Exploring a nanobody against a DUF2750 domain-containing protein

The target is a DUF2750 domain-containing protein from Alteromonadaceae.

Target sequence: MTNKNDVIAQSDPQSRYLFFMQSAVDHQEIWILNDSDGCVMFNTDDEDCVPVWPSQEHAQAWAVDEWQDCEAKSIELKVWLERWTRGLEGDELAVVVFPNIEQEGYVMDPEELDAALRKKMNKQQSR

Starting nanobody, numbered sequentially: QVQLVESGGGLVQPGRSLRLSCAASGYDGSFFEMAWYRQAPGKQRELVASIFIRGGTVYADSVKGRFTISRDNGKNTVYLQMNSLKPEDTAVYYCNVGIDTYWGQGTQVTVSS

Modelled complex:
């Protein structure tokens, strides 16, 4: 179910991206949705994308209608950086960060997301 | 209820090859990622290789160039071709699907003269 009182989920893509980046580093995890193919994928902005969310609640709230049987699944940030970046790159898949119900969000190549996450982690550790 | 059956392990001499298989049953779809891990006595379980649904692969540095992971989505089966085996490859090999959710019971690979 979509939480209509969730302020960040109703914000623009750049704000959702920044929230996602902070949350992923703070909690050391990234959330996806499981379906019959093991991970929800869809085309947006002419890219085949894997959507990611900052929390279980945000991922599960997106899983409505035809996705209502999908389940949120966490991926440790370490696991994402060690194998999902390279795996998605090899699959020629992009990442759409914190998409809304209309499947809109900030789209990144896996390598771009990887670099941004590492940069965020380094800044947080140095201070 | 997903069930994983590993096969293909055994005792071989250094420099020889083995092919591991892991067949998943009880699942009505394809797994986005399928992986092989290994655990030697006294060591932590480590990733050996993984393969993503569209064929993207990841290998541990210690096995690059010697091992090849592949999958048959029609059979929900993942394979590990292990060439040029070394004593250091001795371990129990586990398949994993469902992003660390489902694990096989393991198959022993022993590389020894």
């Amino acid at each position: 179910m979509t939480n209509k009182n969730d302020v960040i989920a109703q914000s623009d893509p750049q704000s959702r991206y920044l929230f996602f980046m902070q949350s992923a580093v703070d909690h050391q995890e990234i959330w996806i949705l499981n379906d019959s193919d093991g991970c929800v994928m869809f085309n947006t902005d002419d890219e085949d994308c894997v959507p990611v969310w900052p929390s279980q609640e945000h991922a599960q709230a997106w899983a409505v209608d035809e996705w209502q049987d999908c389940e949120a699944k966490s991926i440790e940030l370490k696991v994402w950086l060690e194998r999902w970046t390279r795996g998605l790159e090899g699959d020629e898949l992009a990442v759409v960060v914190f998409p809304n119900i209309e499947q809109e969000g900030y789209v990144m190549d896996p390598e771009e997301l990887d670099a941004a996450l590492r940069k965020k982690m380094n800044k947080q550790q140095s201070r | 209820q997903v069930q994983l059956v590993e096969s293909g392990g055994g005792l071989v001499q250094p420099g020889r090859s083995l092919r591991l298989s892991c067949a998943a049953s009880g699942y009505d779809g394809s797994f986005f990622e399928m992986a092989w891990y290994r655990q030697a006595p006294g060591k932590q379980r480590e990733l050996v290789a993984s393969i993503f649904i569209r064929g993207g692969t990841v290998y541990a540095d210690s096995v690059k160039g010697r091992f090849t992971i592949s999958r048959d989505n029609g059979k929900n089966t993942v394979y590990l071709q292990m060439n040029s085996l070394k004593p250091e490859d001795t371990a129990v090999y586990y398949c994993n699907v469902g992003i660390d959710t489902y694990w096989g019971q393991g198959t022993q690979v022993t590389v020894s003269s």

All structures here are model-generated, and all binding effects are predicted from them rather than measured.

With the starting nanobody as the reference, what do Ser30→Asn in CDR1 and Ile53→Val, Arg54→Phe and Tyr59→Ser in CDR2 do? Result: The mutant is predicted to diminish binding. Phe54 cannot keep arginine's salt bridge to target Asp48, Val53 stops packing against target Asp37, and residue 30 loses its backbone hydrogen bonds. Any of these losses could contribute.

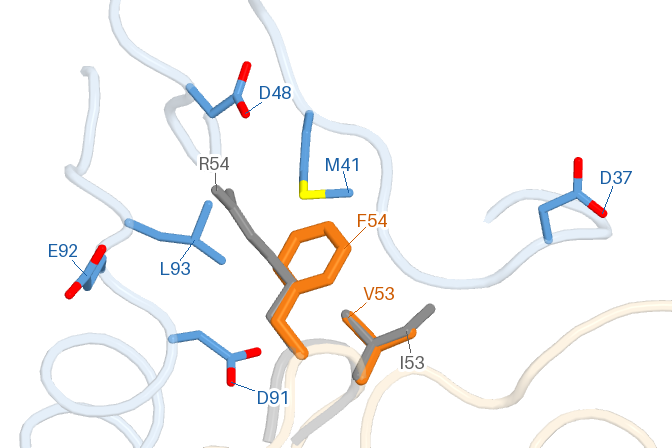
Arg54→Phe and Ile53→Val near target Asp37, Asp48 and Asp91, with old side chains gray, new ones orange and target residues blue. Throughout, dashed lines are the polar contacts of just the one model drawn; a bond that most other predictions lack is treated as absent in the text.

What about Phe52→Ile in CDR2? Result: The calculation strongly disfavors it. The original ring lies against target Trp84 and Gly87, while the mutant cannot be placed reliably. A flat ring probably fits this helical surface better than a branched chain.

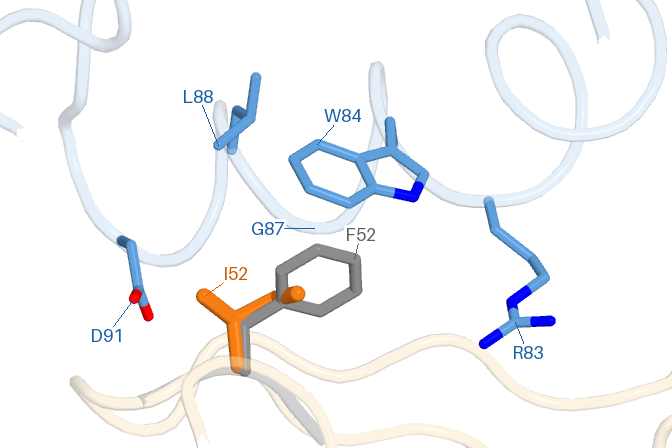
Phe52→Ile near target Trp84 and Gly87.

How do Tyr27→Gln and Glu33→Trp in CDR1 fare with Arg54→Asn and Gly56→Phe in CDR2? Result: The mutant is far less likely to bind, by the model. No dependable complex emerges. Removing the charges that pair Glu33 with target Arg83 and Arg54 with target Asp48 may be partly responsible.

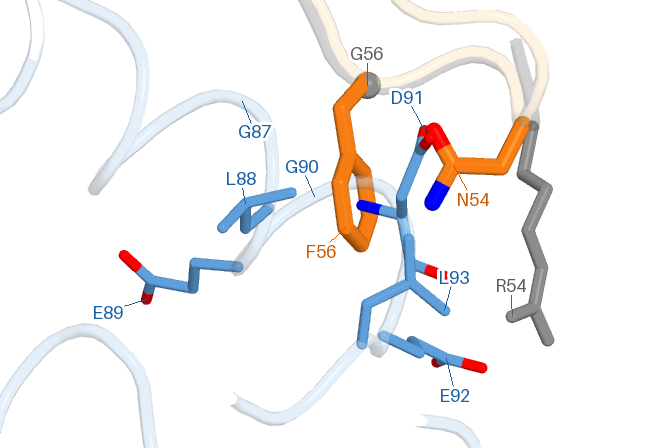
Arg54→Asn and Gly56→Phe, overlaid on the reference pose, near target Gly90 and Asp91.

What happens with Asp100→Arg in CDR3? Result: This swap is predicted to diminish binding. Arg100 reaches target Val79, but the salt bridge to target Arg83 is gone, suggesting that negative charge suits this position better.

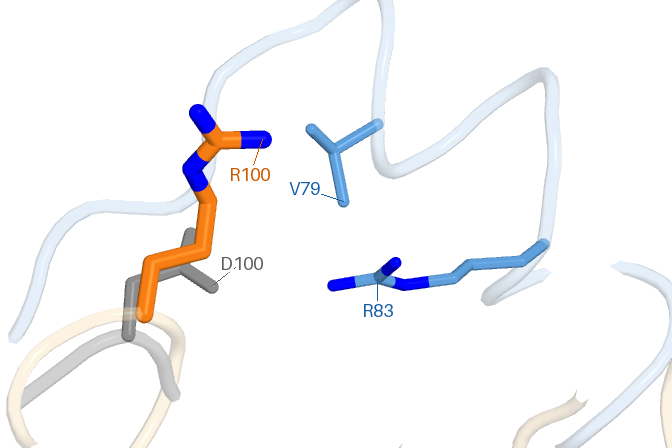
Asp100→Arg near target Val79 and Arg83.

What does Gly29→Asp in CDR1 do? Result: It is disfavored by the calculation. Glycine only grazes target Ser36, whereas aspartate presses against target Asp37, where the like charges probably repel.

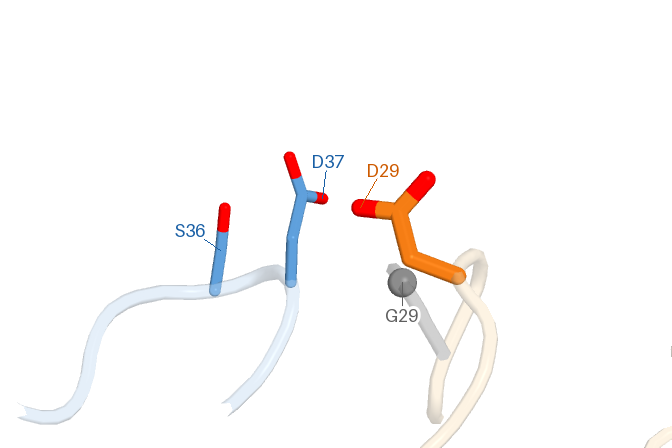
Gly29→Asp near target Ser36 and Asp37.

How does Ser50→Phe in CDR2 fare? Result: It is predicted to diminish binding sharply. Neither side chain makes much target contact, but the binder's Glu33 and framework Tyr37 lose their bonds to target Arg83. The added bulk seems to disturb its neighbors.

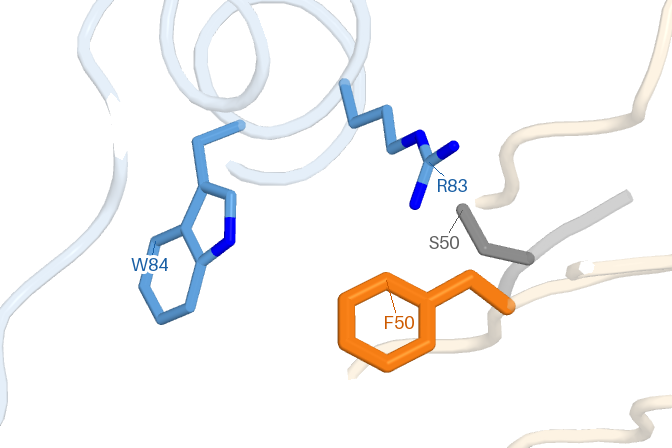
Ser50→Phe near target Arg83 and Trp84.

What about Ser30→Tyr in CDR1? Result: The mutant is about as likely to bind, by the model, and the reference stays. The backbone bond to target Gly38 survives, though that to Ser36 does not. Contact through the backbone may explain the tolerance for a larger side chain.

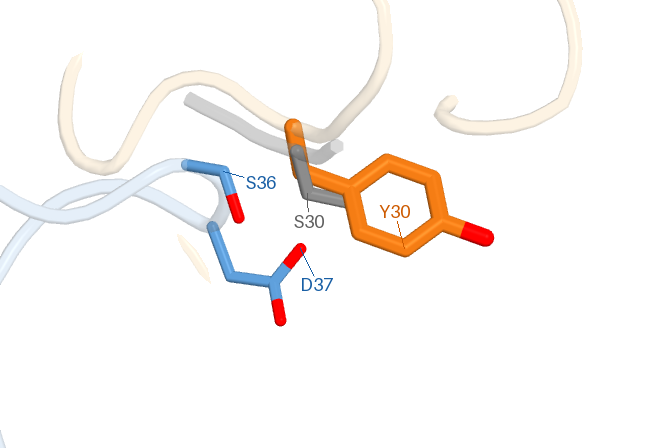
Ser30→Tyr near target Ser36 and Asp37.

What follows from Phe32→Trp, Arg54→Asn, Gly56→Phe and Ile99→Val, spanning all three CDRs? Result: The calculation strongly disfavors the set. In the reference, Phe32 occupies a hydrophobic patch including target Trp84, Leu88 and Leu93, and Ile99 also meets Trp84. Larger rings might crowd the interface, but the mutant's placement is too uncertain to tell.

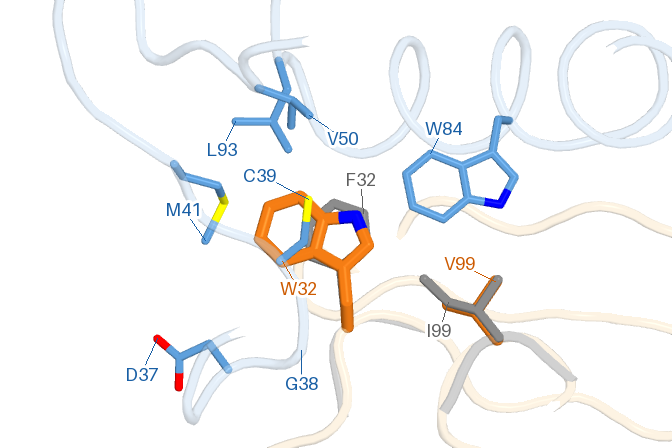
Phe32→Trp and Ile99→Val, overlaid on the reference pose, near target Met41, Trp84 and Leu93.

How does Phe52→Leu in CDR2 compare? Result: The mutant is much less likely to bind, by the model. As with isoleucine, no convincing arrangement is found, so hydrophobicity alone seems insufficient against target Trp84 and Gly87.

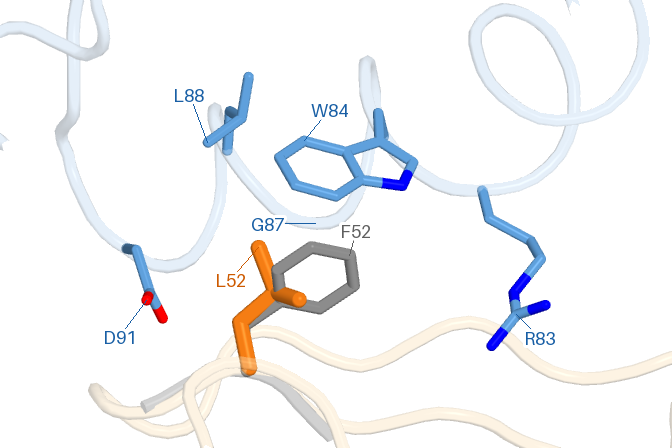
Phe52→Leu near target Trp84 and Gly87.

What do Phe32→Tyr in CDR1 and Phe52→Tyr, Val58→Ile and Tyr59→Leu in CDR2 do? Result: Together they are predicted to diminish binding. Tyr32 hydrogen-bonds to target Asp91 and Tyr52 to the backbone of target Arg83. However, backbone bonds from residue 32 to target Asp37 and from Ile53 to target Asp91 disappear, so the new hydroxyls may displace better contacts.

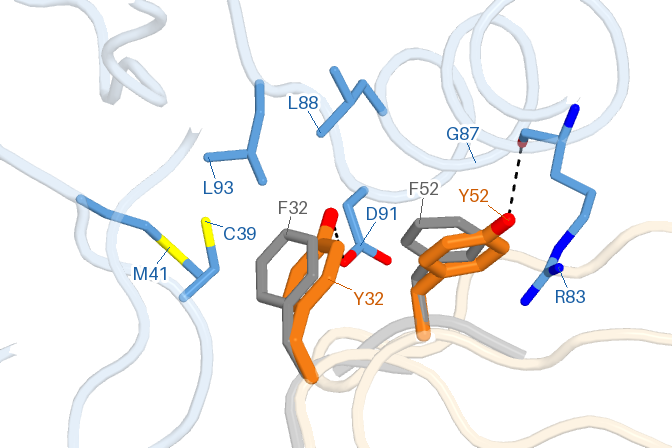
Phe32→Tyr and Phe52→Tyr near target Arg83, Leu88 and Asp91.

What happens with Ile53→Leu in CDR2? Result: The swap is predicted to boost binding, and this mutant becomes the reference. Both residues rest against target Asp37 and bond through their backbone to target Asp91, so these contacts do not explain the gain.

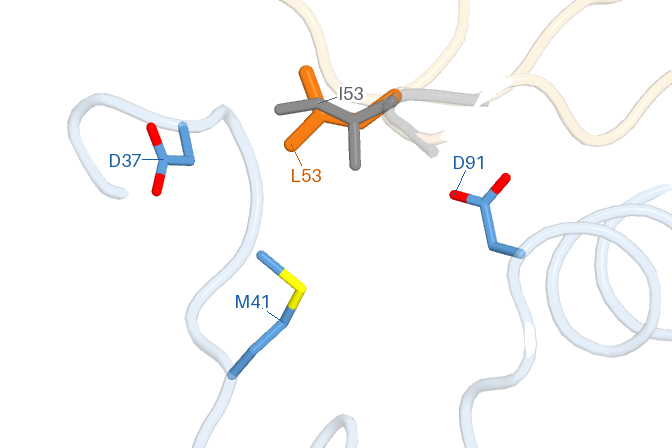
Ile53→Leu near target Asp37, Met41 and Asp91.

With Leu53 beside it, how does Phe52→Leu fare? Result: It is strongly disfavored by the calculation. Removing the ring, which now touches target Arg83, Trp84 and Gly87, again leaves no trustworthy complex.

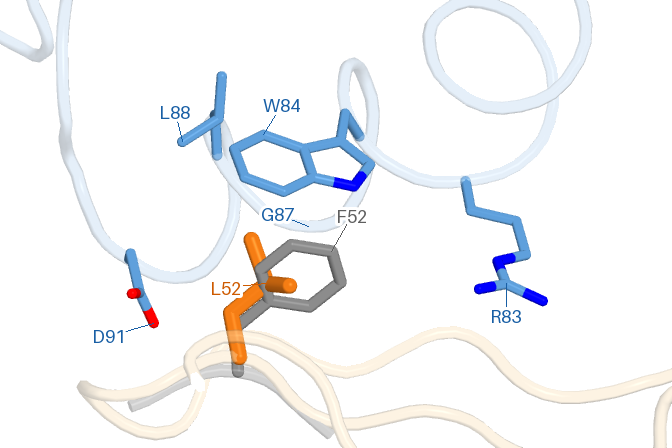
Phe52→Leu near target Arg83, Trp84 and Gly87.

What about Gly98→Asp in CDR3? Result: Predicted binding is about unchanged, and the swap is not kept. Where glycine makes little contact, aspartate gains a salt bridge to target Lys73 and a hydrogen bond to target Asn34. The binder's Phe52 loses contact with target Arg83, perhaps offsetting these gains.

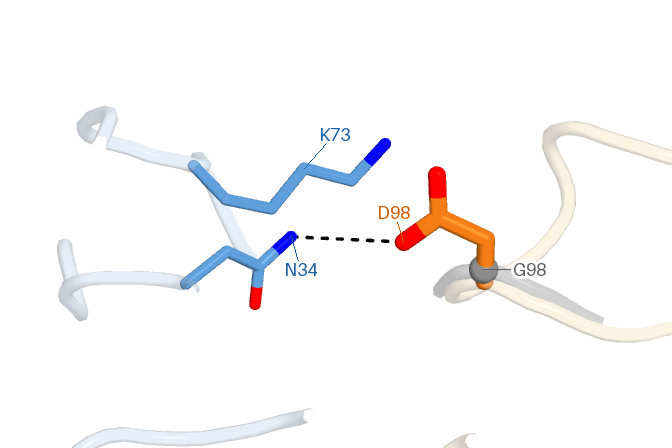
Gly98→Asp near target Asn34 and Lys73.

What does Phe32→Met in CDR1 do? Result: The calculation favors it, making this the new reference. Methionine keeps contact with target Cys39, Trp84 and Leu93, and trades Gly38 and Leu88 for Met41. Its flexibility may let the loop resettle: binder residues 27, 29 and 30 form new bonds to the target backbone, replacing Ser30's earlier ones.

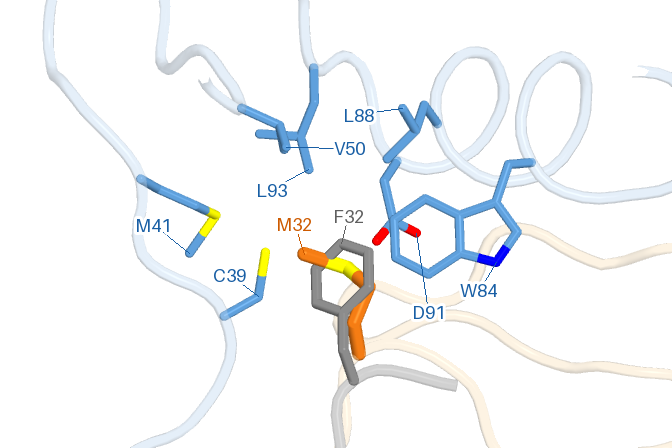
Phe32→Met near target Cys39, Met41, Trp84 and Leu93.

How does Gly29→His in CDR1 fare? Result: The mutant is less likely to bind, by the model. Histidine contacts target Ser36, but the backbone pairings of residue 29 with target Ser36 and Ser30 with target Asp37 are lost. Glycine may best allow the loop's shape.

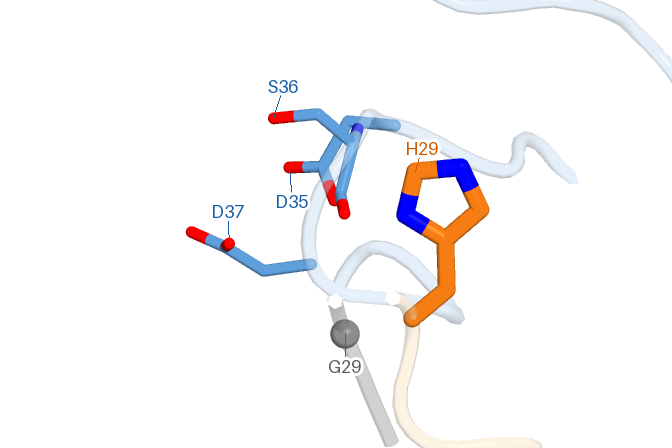
Gly29→His near target Asp35, Ser36 and Asp37.

What follows from Ser30→Leu, Gly56→Ala, Gly98→Asp and Ile99→Ser, across the three CDRs? Result: The set is predicted to boost binding, and all four swaps enter the reference. Leu30 adds a backbone bond to target Cys39, and Ala56 nestles against target Gly87, Gly90 and Asp91. Ser99 exchanges isoleucine's packing for a hydrogen bond to target Arg83, while the binder's Asp100 pairs with target Lys73. This mutant alone cannot apportion the credit.

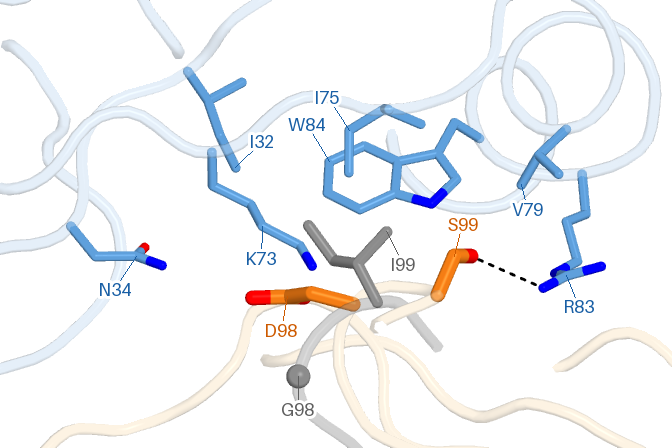
Ile99→Ser and Gly98→Asp near target Lys73, Arg83 and Trp84.

What happens with the reversal Asp98→Gly in CDR3? Result: The calculation disfavors it, so Asp98 stays. Although the aspartate only brushes the target, removing it breaks the new bonds made by the binder's Leu30, Ser99 and Asp100. It may organize the loop, a benefit that seems to depend on context given its earlier neutral showing.

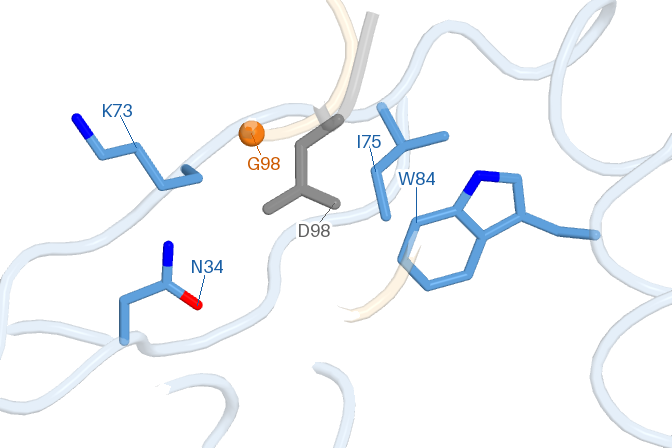
Asp98→Gly near target Asn34, Lys73 and Trp84.

How do Tyr27→Gln, Gly29→Arg, Leu53→Arg and Asp98→Asn fare together? Result: They are predicted to diminish binding greatly. Asn98 in CDR3 meets target Trp84 and Arg53 in CDR2 keeps its backbone bond, but residues 27 and 29 lose steady contact and Leu30 loses its bond to target Asp37. A loosened CDR1 is a plausible cause.

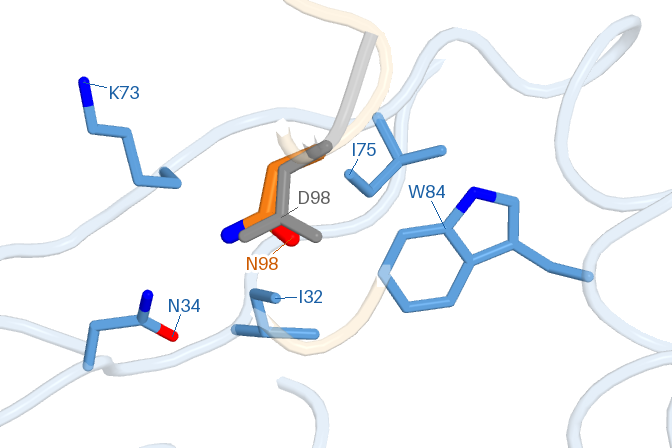
Asp98→Asn near target Lys73 and Trp84.

What about Tyr27→Leu, Glu33→Asp, Ala56→Phe and Asp98→Glu? Result: This mutant is far less likely to bind, by the model. With no reliable structure, explanations are tentative: the shorter Asp33 might not reach target Arg83 and Trp84, and Phe56 might crowd the target helix around Gly87 and Gly90.

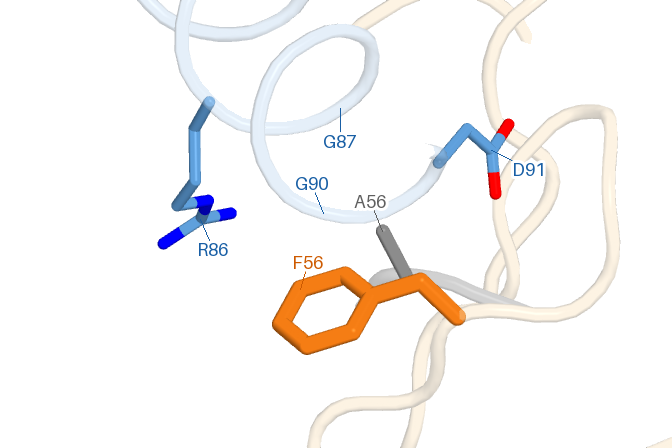
Ala56→Phe near target Gly87, Gly90 and Asp91.

The best design overall carries Ser30→Leu, Phe32→Met, Ile53→Leu, Gly56→Ala, Gly98→Asp and Ile99→Ser. The calculation strongly favors it over the starting nanobody and models its interface confidently.

Final sequence: QVQLVESGGGLVQPGRSLRLSCAASGYDGLFMEMAWYRQAPGKQRELVASIFLRGATVYADSVKGRFTISRDNGKNTVYLQMNSLKPEDTAVYYCNVDSDTYWGQGTQVTVSS

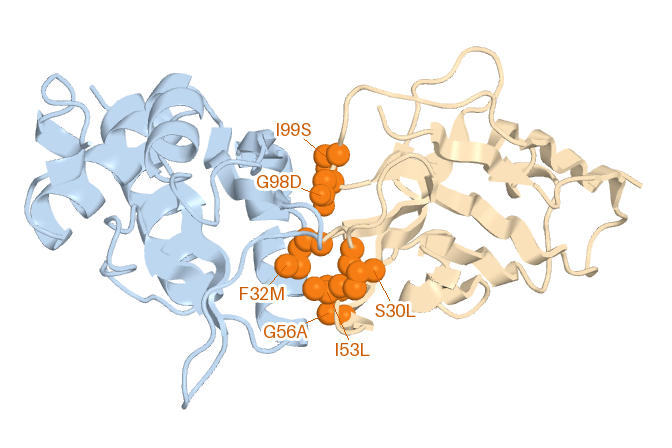
The final complex, with the target pale blue, the binder pale orange and side chains that differ from the start as orange spheres.

Against this target, the predictions favor a hydrophobic center on the binder: phenylalanine at 52 against target Trp84 and Gly87, and flexible methionine at 32 among target Cys39, Trp84, Leu88 and Leu93. Around it they favor complementary charges and hydrogen bonds, with Glu33, Tyr37 and Ser99 holding target Arg83, Arg54 pairing with target Asp48, and Asp100, apparently supported by Asp98, pairing with target Lys73.

The favored design also relies on backbone bonds. Tyr27, Gly29 and Leu30 follow the target loop from Asp35 to Cys39, and binder residues 53 to 56 grip target Asp91, with leucine preferred at 53 and a small residue at 56. The predictions argue against isoleucine or leucine at 52, phenylalanine at 50, arginine at 100 and replacing Gly29. Losing Arg54 or placing phenylalanine at 56 also looks unfavorable, though these appear only alongside other swaps.